Mutating a nanobody against a Solanum Rx N-terminal domain-containing protein

The most distinctive residue of this site was a helical glutamate, held by a tryptophan, a threonine and a lysine of the starting nanobody. It belonged to the target, an Rx N-terminal domain-containing protein from Solanum.

Target sequence: MASNSGHSDGRMREICLELEDVRHHLRGLELQMRDARSAYNLRDFGILLHRRATYLEREAELEKELKTKFNFFYRRFL

Starting nanobody: EVQLVESGGGVVQPGGSLRLSCVASRIPLMYKAMAWYRQTPGNQRDWLATIFSRGRTAYADSVKGRFTVSRDNAKNTVYLQMNSLRPEDTALYYCRDKLDDYWGQGTLVTVSS

Modelled complex:
């Protein structure tokens, strides 16, 4: 009963790439939030805060999956 | 209201090809990680392929080399090109916005001799 999700090279690659993607977006959000704050654009700042929280939650989920299912490779992304 | 709509499914002989489309409304896909899944009756949805915002891709081992995921930002559409189809590829195919967890309603692919 080997699970495709437990030891799949494709799934591990997906998790690692998604972590890179999420972290890339988080860096971009930092700059966008700075710009919105400087322009006193409170509506955009609020939207960006919500989006940042969503990405942070996703990052935590991916790190947990990598650690629990692919522990050997988890250390590369800390 | 965000909607993802899959299309392009149908009946095809083994060895044939199909291209599935996933069109989004009310959200731009160009910065999104978008994925394709499939499901047979009584089973969980199986992940197949993902395309990330910067264009990198990942594939499940079962479809790598046969399926290709791509994106057309001008049409706000993600595609799944399926080649060398087999009877076991028969399923309902879904696209998904991985971050916000939106799913389409699915498009049926039947591979039958």

All structures and outcomes here came from computation, and none from measurement. Numbering is sequential along each chain, with no antibody scheme.

That glutamate, target E14, hydrogen bonded to binder W47 in the framework and T50 in CDR2. In CDR3, binder K98 formed salt bridges with target E14 and E18.

Round 1 made Y31D in the binder's CDR1, where the tyrosine only grazed target H25. Its predicted effect on binding, relative to the start, was an improvement, and it was carried forward. D31 made a backbone hydrogen bond to target H25, perhaps because a shorter side chain let the loop settle closer.

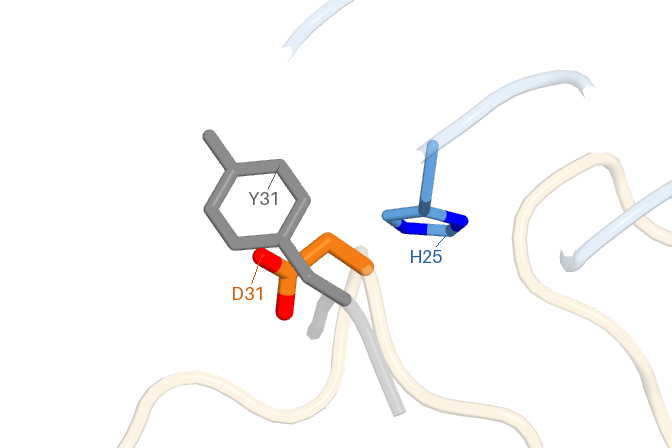
Y31D is shown with the old side chain in gray, the new one in orange and target H25 in blue. Throughout, dashed lines are the polar contacts of just the one model drawn; some don't hold up in repeat predictions, and the text doesn't count them.

Round 2 tried A33T+A58V. Binder A33 in CDR1 brushed target D21, and A58 in CDR2 rested against target R13 and E14. Versus the best design so far, the pair was predicted to bind far worse and was dropped. T33 hydrogen bonded to target D21 and V58 kept the alanine's contacts, but backbone hydrogen bonds from binder D31 to target H25 and binder T57 to target R13 disappeared. Added bulk at either position may have displaced the loops.

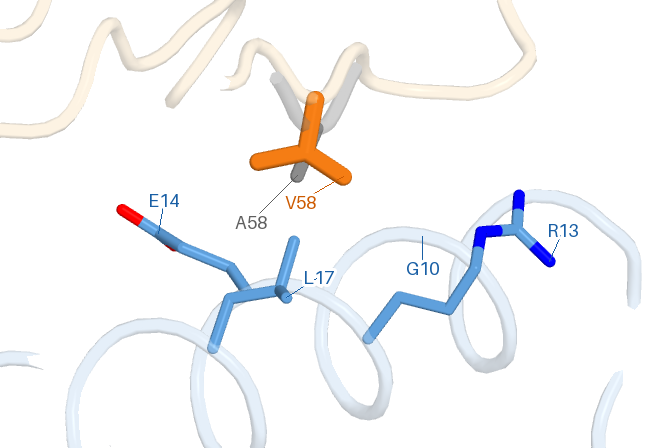
A58V is shown with target G10, R13, E14 and L17.

Round 3 tried S53K+L99D. Binder S53 in CDR2 hydrogen bonded to target D21, while L99 in CDR3 lay against target T54, Y55 and R58. With these mutations, modelled binding went down sharply. K53 bonded to target H25 instead, and D99 found no steady partner. Losing either the serine's bond or the leucine's hydrophobic packing could have been responsible.

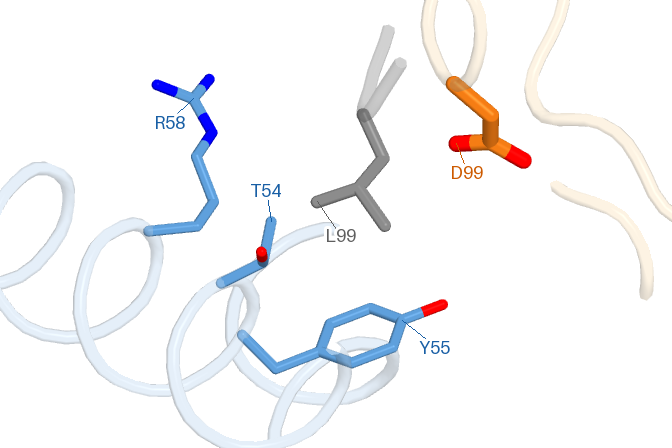
L99D is shown with target T54, Y55 and R58.

Round 4 combined F52S+A58V in CDR2. The phenylalanine spanned target E14, L17, E18 and D21, and the alanine touched target R13 and E14. The computed effect was better binding, so this became the best design so far, with D31 retained. The pose shifted, leaving S52 against target L17 and D21 and letting V58 reach L17 as well. Binder D31 traded target H25 for a salt bridge with target R51 and hydrogen bonding to Y55, while binder S53 gained a backbone hydrogen bond to target D21. Removing a ring from an acidic patch may have allowed the shift, though neither mutation was tested alone.

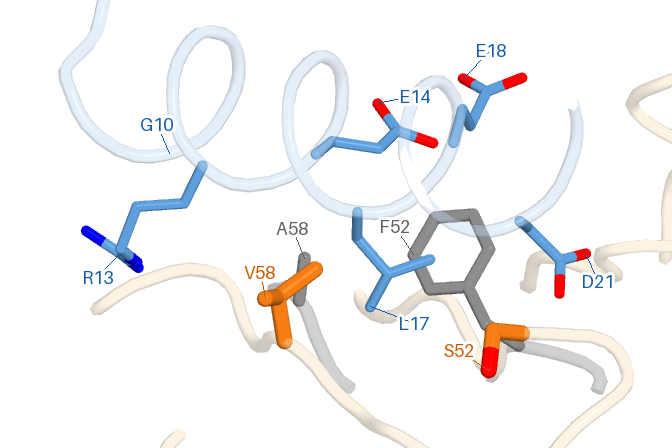
F52S+A58V is shown with target R13, E14, L17, E18 and D21.

Round 5 tried P28L+A33T in CDR1. The proline had no stable target contact, and the alanine skimmed target E18 and D21. Against the best design so far, this variant was predicted to bind worse. L28 stayed unengaged, while T33 pressed on target E18 and hydrogen bonded to D21. Binder D31 lost its salt bridge to target R51 and a hydrogen bond to Y55, plausibly a poor trade.

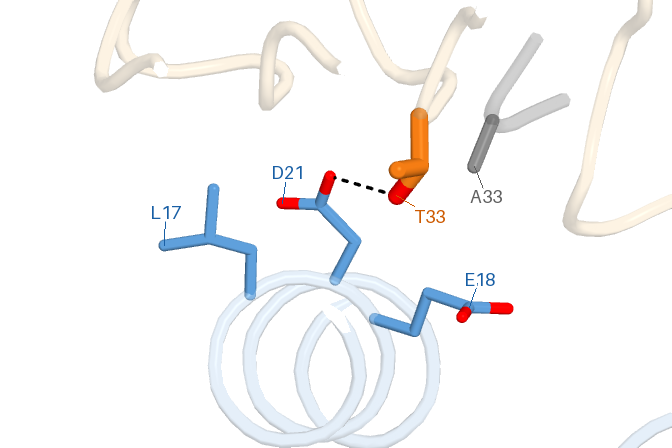
A33T is shown with target L17, E18 and D21.

Round 6 made A33T alone, replacing the same alanine beside target E18 and D21. Predicted binding went down. T33 again hydrogen bonded to target D21, but binder K98 lost its backbone hydrogen bond to target R58. Threonine was therefore unfavorable by itself, perhaps because its branched side chain needed more room than was available.

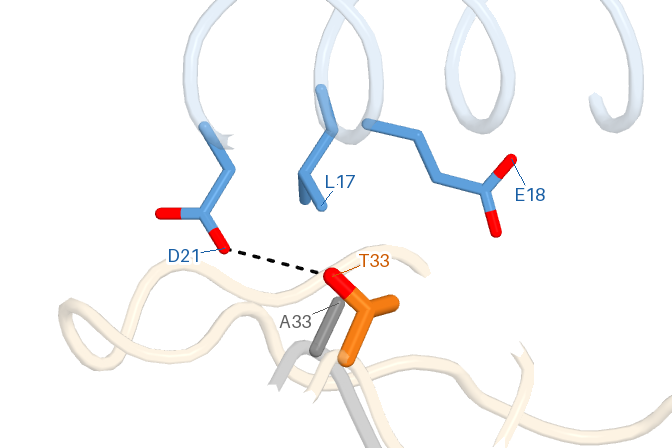
A33T appears beside target L17, E18 and D21.

Round 7 made S52H, where the binder's serine sat against target L17 and D21. The modelled effect was a large reduction in binding. No reliable pose emerged, so contacts could not explain it. Histidine may have fitted the shifted interface poorly, although phenylalanine had been accommodated in the earlier pose.

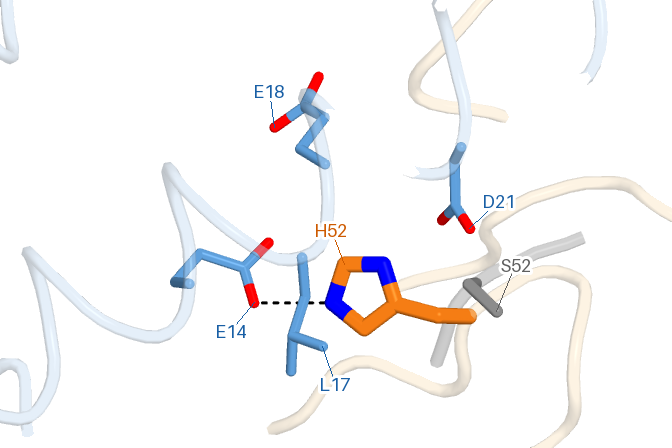
S52H is shown with target E14, L17, E18 and D21.

Round 8 tried A33W at the alanine that lightly met target E18 and D21. Versus the best design so far, it was expected to bind far worse. W33 contacted target E18, D21, V22, R58 and L62 and hydrogen bonded to D21. However, binder D31 lost its salt bridge and a hydrogen bond to target Y55, and binder S53 lost its backbone bond to target D21. The ring probably wedged the neighboring residues out of place.

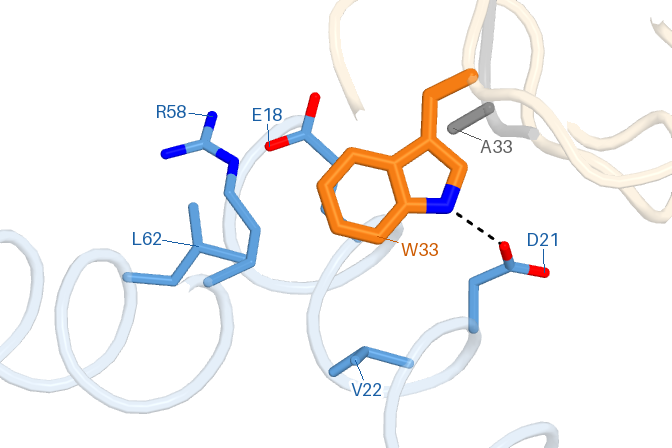
A33W is shown with target E18, D21, V22, R58 and L62.

Round 9 paired L29I+A33T in CDR1. The leucine had no lasting target contact, and the alanine just reached target E18 and D21. With both changed, computed binding fell. I29 made no steady contact either, T33 behaved as in round 5, and binder D31 again gave up target R51 for H25. The threonine was the likelier cause, given its result alone.

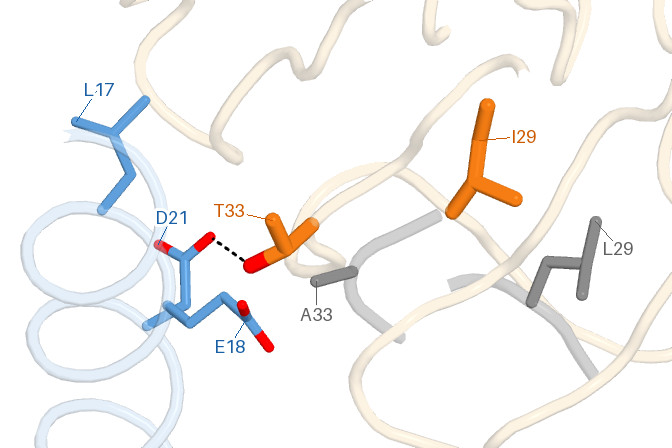
L29I+A33T is shown with target L17, E18 and D21.

Round 10 tried M30K+A33T, changing an unengaged CDR1 methionine and the alanine bordering target E18 and D21. The predicted result was weaker binding. K30 found no stable partner, and T33 leaned on target E18 without bonding to D21. Binder D31 once more lost its salt bridge, which was consistent with crowding at position 33.

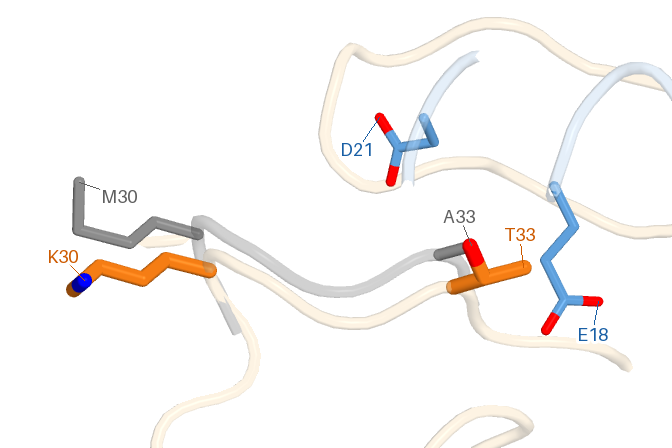
M30K+A33T is shown with target E18 and D21.

Round 11 made Y59W in CDR2, where the tyrosine had a backbone hydrogen bond to target R13. The variant was predicted to bind about as well as the best design so far and was not adopted. W59 kept that bond, which presumably depended little on the choice of aromatic side chain.

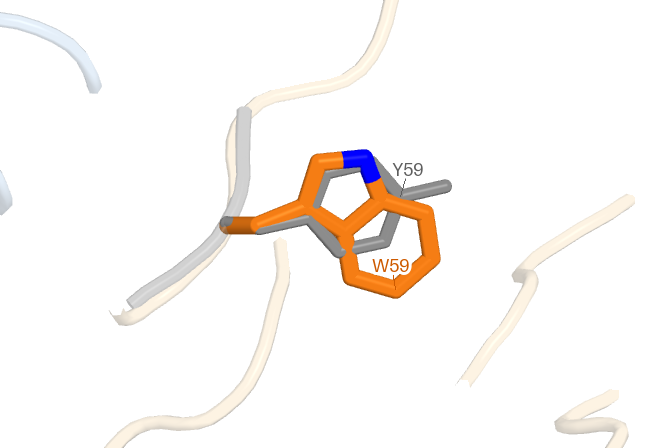
Y59W is shown with no target residue near enough to draw.

Round 12 tried R54I+L99F. Binder R54 in CDR2 lay on target H24, and binder L99 covered target T54, Y55 and R58. With this pair, modelled binding dropped steeply. I54 only grazed target D21 and H24, while F99 kept the leucine's partners. Hydrogen bonds from binder D31 to target Y55 and binder K98 to target R58 were lost. Poorer packing at position 54, extra bulk at 99, or both could have been the cause.

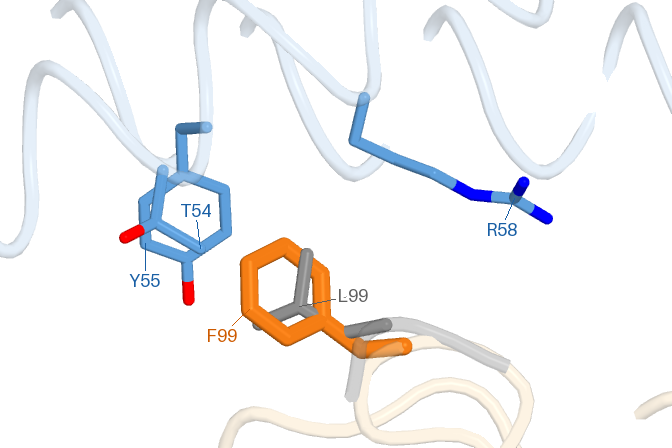
L99F is shown with target T54, Y55 and R58.

Round 13 made S53K alone. The serine hydrogen bonded to target D21 and H25, with a backbone bond to D21 as well. The computed effect was much weaker binding, and the nanobody could not be placed with confidence. As in round 3, a long lysine probably could not stand in for a short hydroxyl, despite the acid nearby.

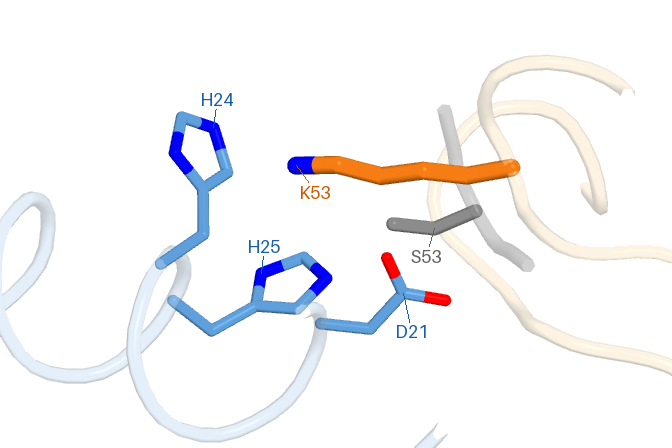
S53K is shown with target D21, H24 and H25.

Round 14 made D31N, where the aspartate paired with target R51 and hydrogen bonded to target Y55. Versus the best design so far, it was predicted to bind worse. N31 kept the hydrogen bonds but lost the salt bridge, and binder K98 lost its own to target E18. Because asparagine has nearly the same shape, this suggested that the negative charge mattered.

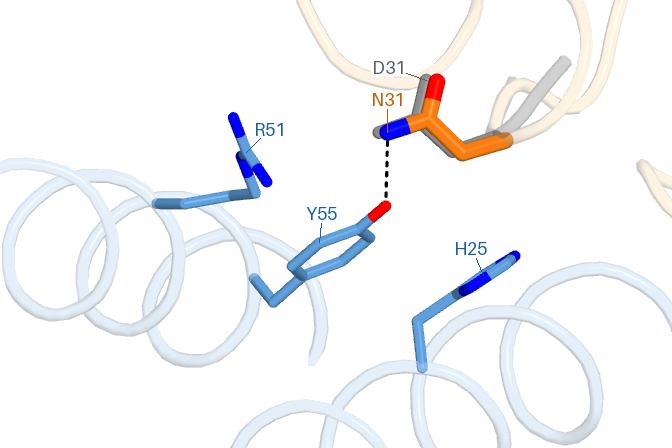
D31N is shown with target H25, R51 and Y55.

Round 15 tried S52R at the serine touching target L17 and D21. With arginine there, expected binding went far down. There was no trustworthy pose to interpret, but the nearby acids apparently did not make up for what may have been a poor fit.

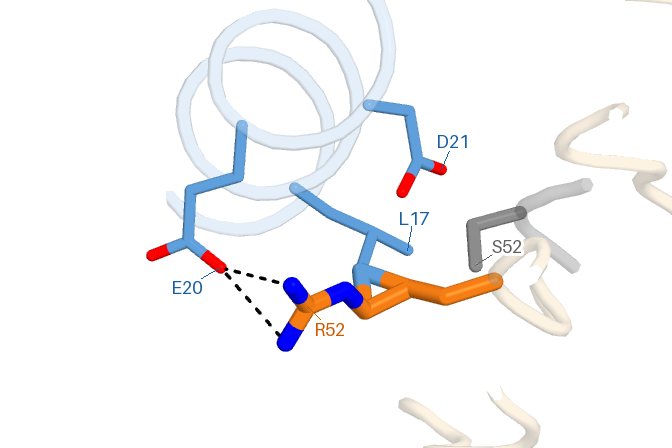
S52R is shown with target L17, E20 and D21.

Round 16 made V58E, where the binder's valine nestled against target R13, E14 and L17. Its predicted effect was to reduce binding. E58 gained a salt bridge with target R13 and still touched L17, but lost contact with E14. Placing another acid beside that glutamate may have cost more than the bridge returned.

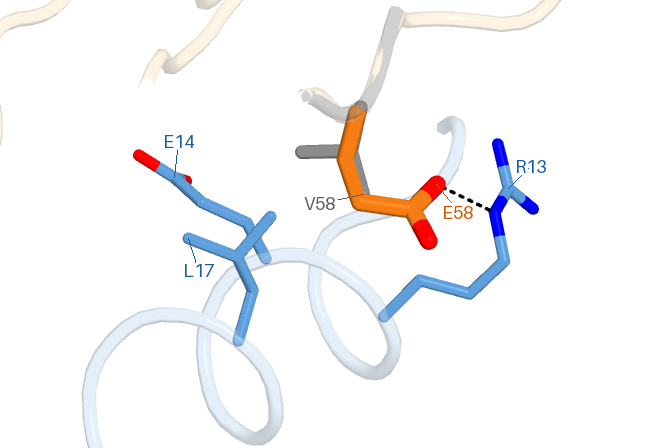
V58E is shown with target R13, E14 and L17.

The best design overall was Y31D+F52S+A58V, from round 4. It was predicted to bind better than the start, with moderate confidence in its interface.

Final sequence: EVQLVESGGGVVQPGGSLRLSCVASRIPLMDKAMAWYRQTPGNQRDWLATISSRGRTVYADSVKGRFTVSRDNAKNTVYLQMNSLRPEDTALYYCRDKLDDYWGQGTLVTVSS

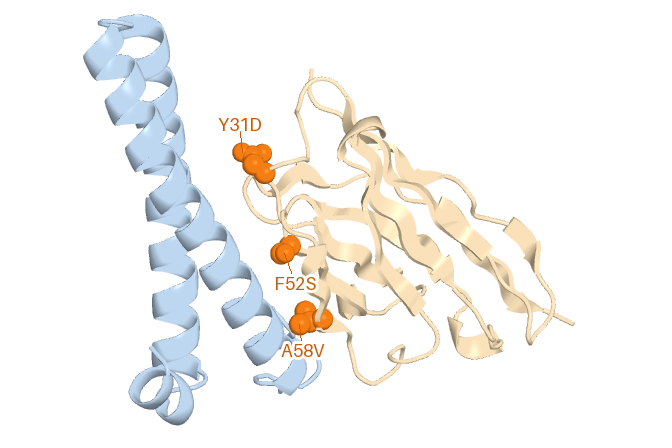
The final complex is shown with the target in pale blue, the binder in pale orange and the Y31D+F52S+A58V side chains as orange spheres.

For this target, the predictions favored an aspartate at binder position 31 facing target R51 and Y55, small serines at 52 and 53 around target D21, and a compact hydrophobic valine at 58 beside target L17. S52 and V58 earned their gain only as a pair. Binder R54 on target H24 and binder L99 on target T54, Y55 and R58 looked worth keeping, though each was changed only alongside another mutation. Binder W47, T50 and K98 held target E14 with hydrogen bond donors and a positive charge, and were never varied.

The predictions argued against enlarging binder A33, putting histidine or arginine at 52 or lysine at 53, neutralizing 31, or placing glutamate at 58. A new contact often came at the expense of existing ones, so they favored side chains that left the polar network around binder D31, S53 and K98 intact.